# Reviewing a minibinder against a Nonomuraea hydrolase

A tryptophan sits on a helix of this target, a broad aromatic ring among charged neighbours. The protein is a putative HAD superfamily hydrolase from Nonomuraea, and its designed partner is a 67-residue minibinder.

Target sequence: MTWIVFDYGNVISADADLWPLIGHTGLEPERFHEAYWRRRLDYDRGDLDSWEYWSHTLDRDVDDDEVERLVELDIAAWSTPNEGTLAILRELQERGTSVGLLSNAPASTADGWDRLPWIAAIERRFYSGRLGMVKPDLEIFEHVAAELGTKDIVFIDDRADNVEGANRAGLTGVLFTGADQLREHLSLM

Starting binder sequence: MLVPEKTVRQILIKLIEFFAQNGLEPSDQSPEVFERFYESNRKDFEGLDEEEIDEALEIVGERLLEL

All structures and binding effects here come from computation, not measurement. Each round makes swaps in the working design, the best binder so far, which is initially the starting sequence.

## Round 1: L12→V, I16→T, Q21→M

On the binder's first helix, L12 touches target E30, I16 lies against target E30, H33 and E34, and Q21 meets target R159. By the model's reckoning, this variant is a far weaker binder than the working design. It has no reliable placement on the target. Shortening two hydrophobic side chains may loosen the interface, but no swap can be singled out.

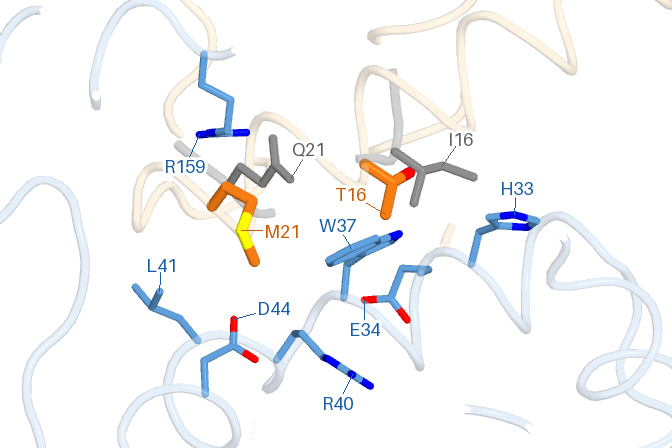
Q21→M and I16→T near target H33, E34, W37 and R159, with old side chains gray, new ones orange and target residues blue. Throughout, dashed lines are the polar contacts of just the one model drawn; a bond that most other predictions lack is treated as absent in the text.

## Round 2: E17→L, A20→G, L67→P

Binder E17 and A20 rest against the target's tryptophan, W37, while the terminal L67 contacts target E30 and R31, with a backbone hydrogen bond to the latter. In a word, the prediction is worse, and by a wide margin. The bound arrangement becomes uncertain. Glycine may destabilize the first helix and proline may disturb the terminal contact, though their effects are not separated.

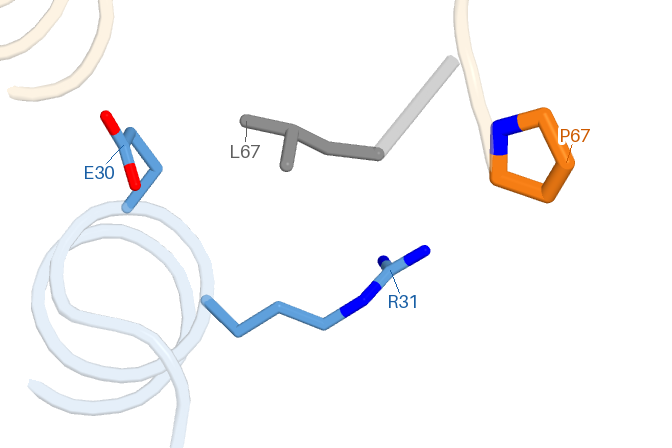
L67→P, overlaid on the earlier design's pose, beside target E30 and R31.

## Round 3: R9→L

R9, on the binder's first helix, forms a salt bridge with target E30. The variant is predicted to bind about as tightly as the working design, which stays. Leucine lies against E30, suggesting that nonpolar contact can stand in for the charge pair.

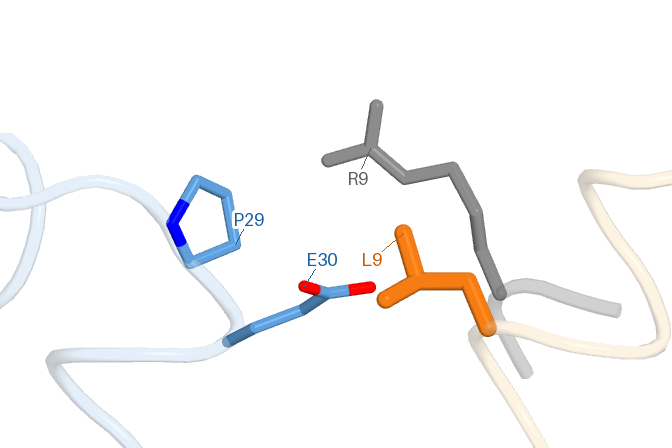
R9→L beside target P29 and E30.

## Round 4: I13→R

One turn along, binder I13 contacts target H33. The model rates this variant about as good a binder as the working design, and it is not kept. Arginine reaches target W19, E30 and H33 and forms a salt bridge with E30, while binder R9 gains one with target E28. The cost of ordering flexible, water-loving side chains may offset these additions.

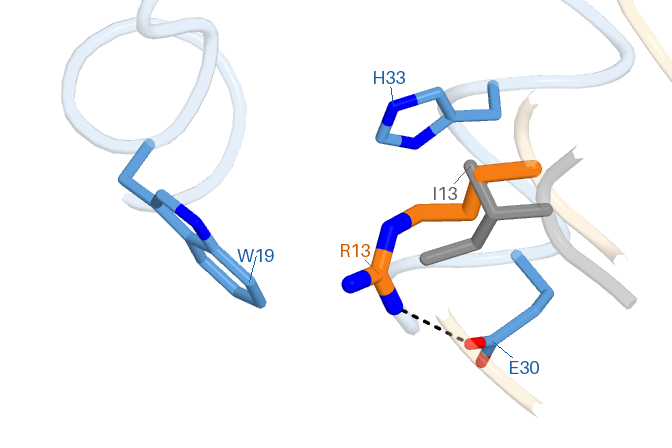
I13→R with target W19, E30 and H33.

## Round 5: I13→T, Q21→E, E66→V

Binder I13 and Q21 meet target H33 and R159 respectively, and E66, on the third helix, grazes target R31. Summed up briefly, the computed result is much worse. The model cannot place the binder with confidence. Reduced hydrophobic contact at position 13 or the new charge at 21 could contribute, as could the swap at 66.

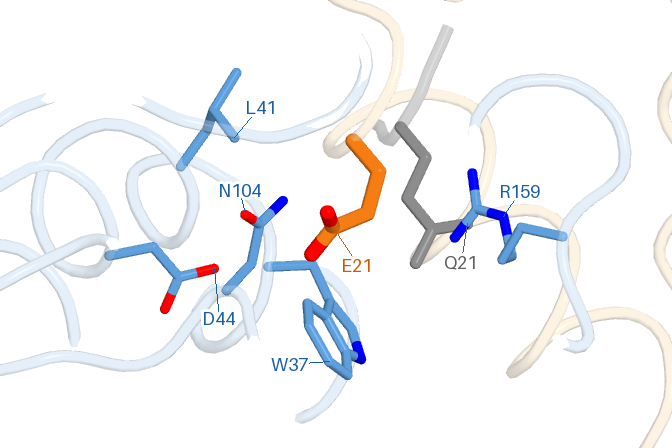
Q21→E among target W37, L41, D44, N104 and R159.

## Round 6: R9→Q, I13→V, K43→R

Binder R9 pairs with target E30, I13 touches target H33, and K43, on the second helix, brushes target T177. The modelled complex holds about as tightly as before, so the working design stands. Q9 only skims E30, V13 retains H33, and R43 settles against T177. The swaps may each be mild, or their effects may cancel.

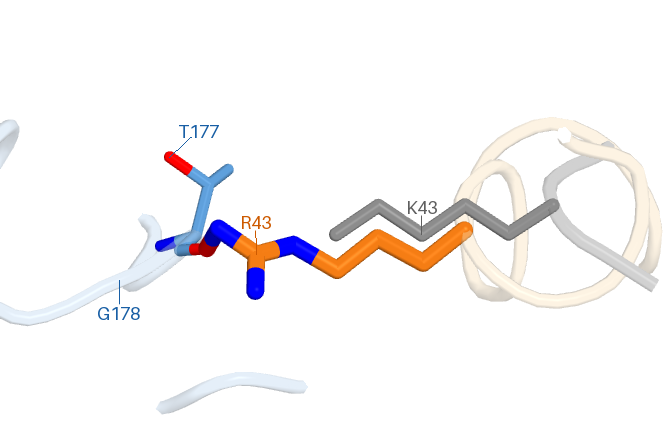
K43→R beside target T177 and G178.

## Round 7: S40→N

S40, on the binder's second helix, has no lasting contact with the target. By the model's estimate, the variant roughly matches the working design, and it is set aside. Asparagine hydrogen-bonds to the backbone of target A160 and D161, perhaps merely replacing bonds to water.

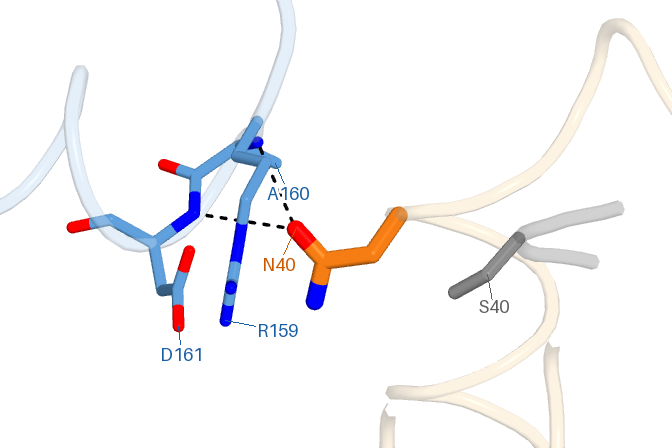
S40→N near target R159, A160 and D161.

## Round 8: R9→K, I13→N, Q21→E

The original first-helix residues contact target E30, H33 and R159 respectively. The predicted verdict is worse, by a lot. No dependable pose emerges. Q21→E also appears in round 5, but both rounds put a polar residue at binder position 13 too, so the cause remains open.

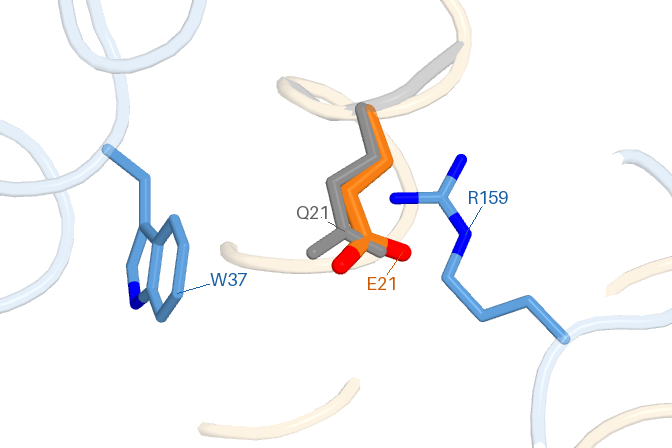
Q21→E, overlaid on the earlier design's pose, with target W37 and R159.

## Round 9: R9→Y

This swap replaces the binder arginine that pairs with target E30. The resulting complex is predicted to bind far more tightly, and the variant becomes the working design. Tyrosine lies against target W19, P29 and E30. Leucine here contacts only E30 and brings no gain, so the likely benefit is the broad ring's reach to the tryptophan and proline.

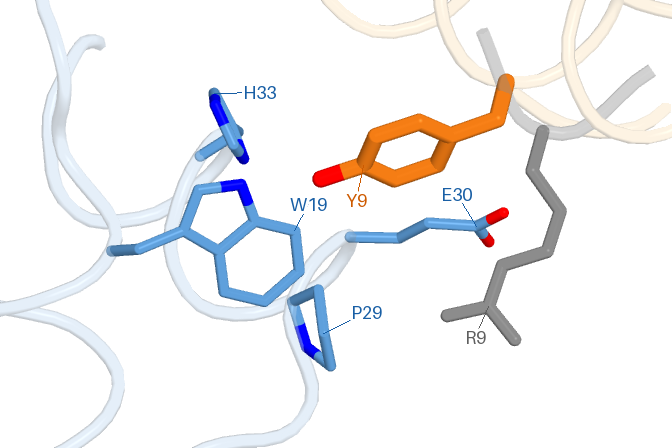
R9→Y with target W19, P29, E30 and H33.

## Round 10: A20→V

Binder A20 sets its methyl group against target W37. As modelled, the variant is a much weaker binder than the working design, which now carries Y9. Valine touches target W37 and R38, but binder Q21 loses target R159 and binder L67 loses target E34. The branched side chain probably shifts a closely fitted helix.

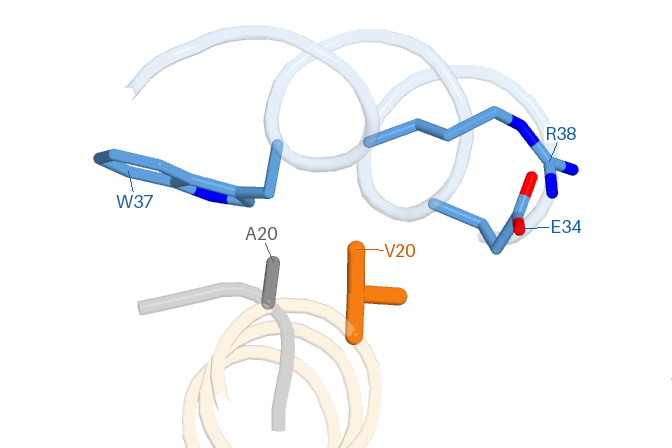
A20→V beside target E34, W37 and R38.

## Round 11: R63→L

R63, on the binder's third helix, makes a salt bridge with target E30. The word for this prediction is worse, and markedly so. Leucine finds no stable partner, and binder L12 also loses contact with E30. With arginine gone from position 9, R63 may be an important counter-charge for that glutamate.

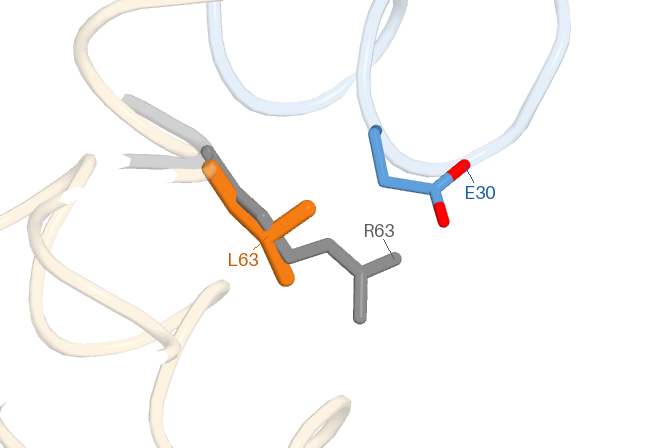
R63→L with target E30.

## Round 12: Q21→N

Binder Q21 rests against target R159 near the end of the first helix. The variant is expected to bind about as tightly as the working design, so Q21 stays. Asparagine keeps the contact, suggesting that a neutral amide of either length fits.

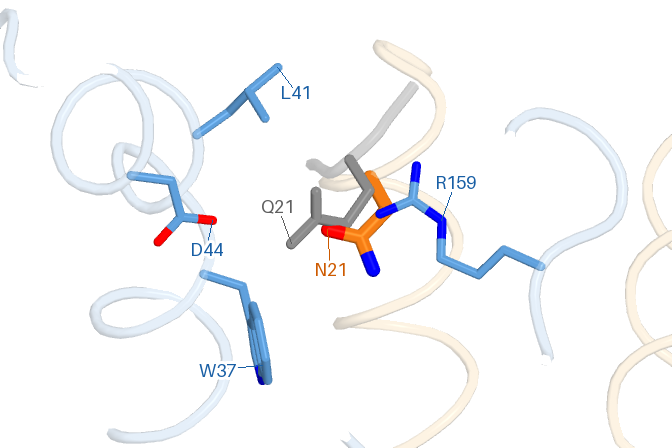
Q21→N among target W37, L41, D44 and R159.

## Round 13: E17→W

E17, on the binder's first helix, lies against target W37. By the model's reckoning, this variant binds far more weakly than the working design. The new ring touches target W37 and R159, which does not explain the loss. Its rigid bulk may be hard to accommodate.

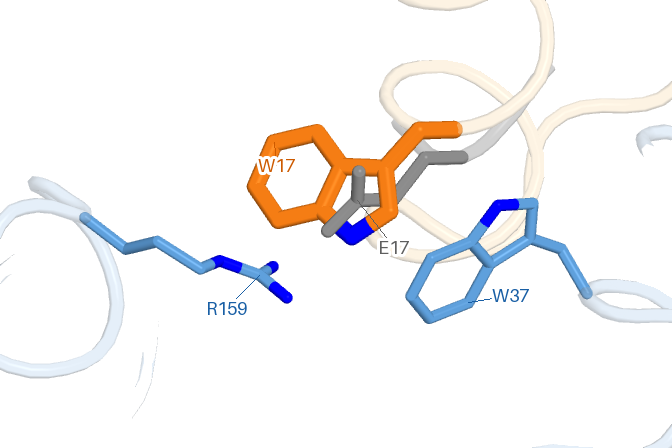
E17→W beside target W37 and R159.

## Round 14: Q21→E, R36→F, L67→M

Binder Q21 meets target R159, while second-helix R36 has no persistent target contact. Binder L67 touches target E30, R31 and E34, with its backbone bond to R31. In short, the prediction is far worse. The binder's placement is unresolved. Every variant containing Q21→E fares badly, which casts suspicion on that swap, although it is never tested alone.

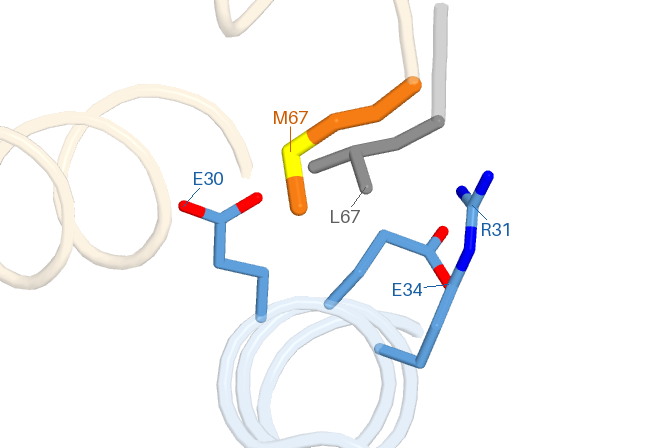
L67→M with target E30, R31 and E34.

## Round 15: E17→R, R36→K, S40→N

Binder E17 contacts target W37, R36 has no regular partner on the target, and S40 now brushes target D158 and A160. The computed complex binds far more tightly than the working design's, and all three swaps are carried forward.

R17 keeps the W37 contact and adds a salt bridge with target D15. K36 still makes no lasting contact, and N40 only grazes A160. Arginine seems the likeliest contributor, since it can lie along an aromatic ring while pairing with an acid, and S40→N alone is neutral in round 7. Still, E17→R is not isolated, so the gain belongs to the group.

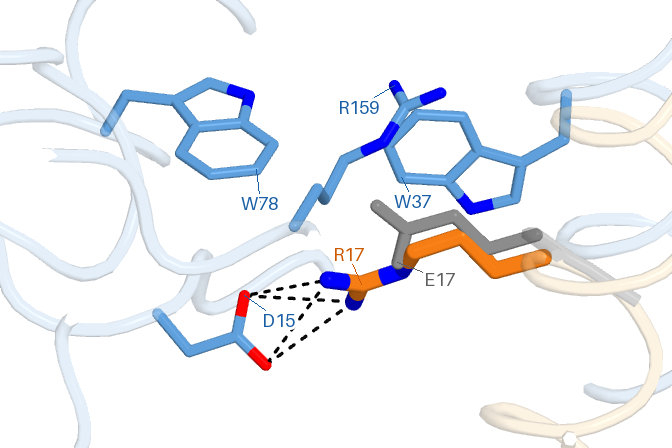
E17→R among target D15, W37, W78 and R159.

## The resulting design

The best design overall comes from round 15 and carries R9→Y, E17→R, R36→K and S40→N. It is predicted to bind far better than the start, with a confidently modelled interface.

Final binder sequence: MLVPEKTVYQILIKLIRFFAQNGLEPSDQSPEVFEKFYENNRKDFEGLDEEEIDEALEIVGERLLEL

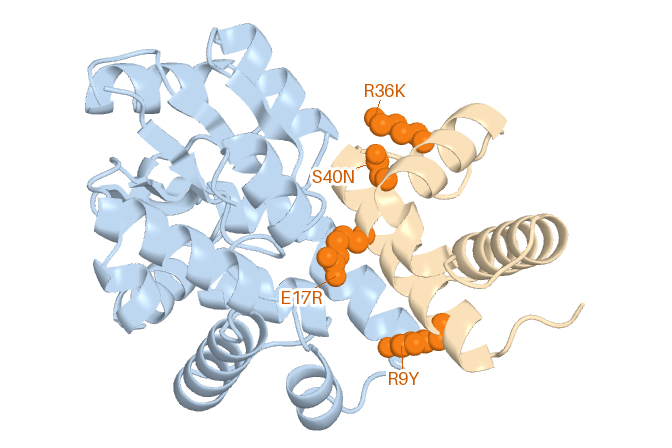
The whole final complex, with the target pale blue, the binder pale orange and side chains that differ from the start as orange spheres.

## What this target wants

The predictions favor a binder helix laid along the target's stretch from P29 to W37. At binder position 9 they prefer tyrosine, which covers target W19, P29 and E30 and, in the final model, hydrogen-bonds to target H33. At position 17 they point, less directly, to arginine spanning target W37 and D15, with binder K14 also pairing with D15.

Hydrophobic binder residues L12, I13 and I16 fill the middle, although position 13 tolerates arginine and, in a combined swap, valine. Position 20 favors a small alanine, and position 21 accepts either neutral amide. Beyond that helix, the predictions favor keeping binder R63 opposite target E30. The final model also has binder L67 holding target R31 and binder K43 bonded to the backbone of target T177.

The clearest things to avoid in the binder are valine at 20, tryptophan at 17 and leucine at 63. Glutamate at 21, small polar residues at 13, shorter side chains at 12 and 16, and replacements for L67 also deserve caution, though their predicted losses come only in combination with other swaps.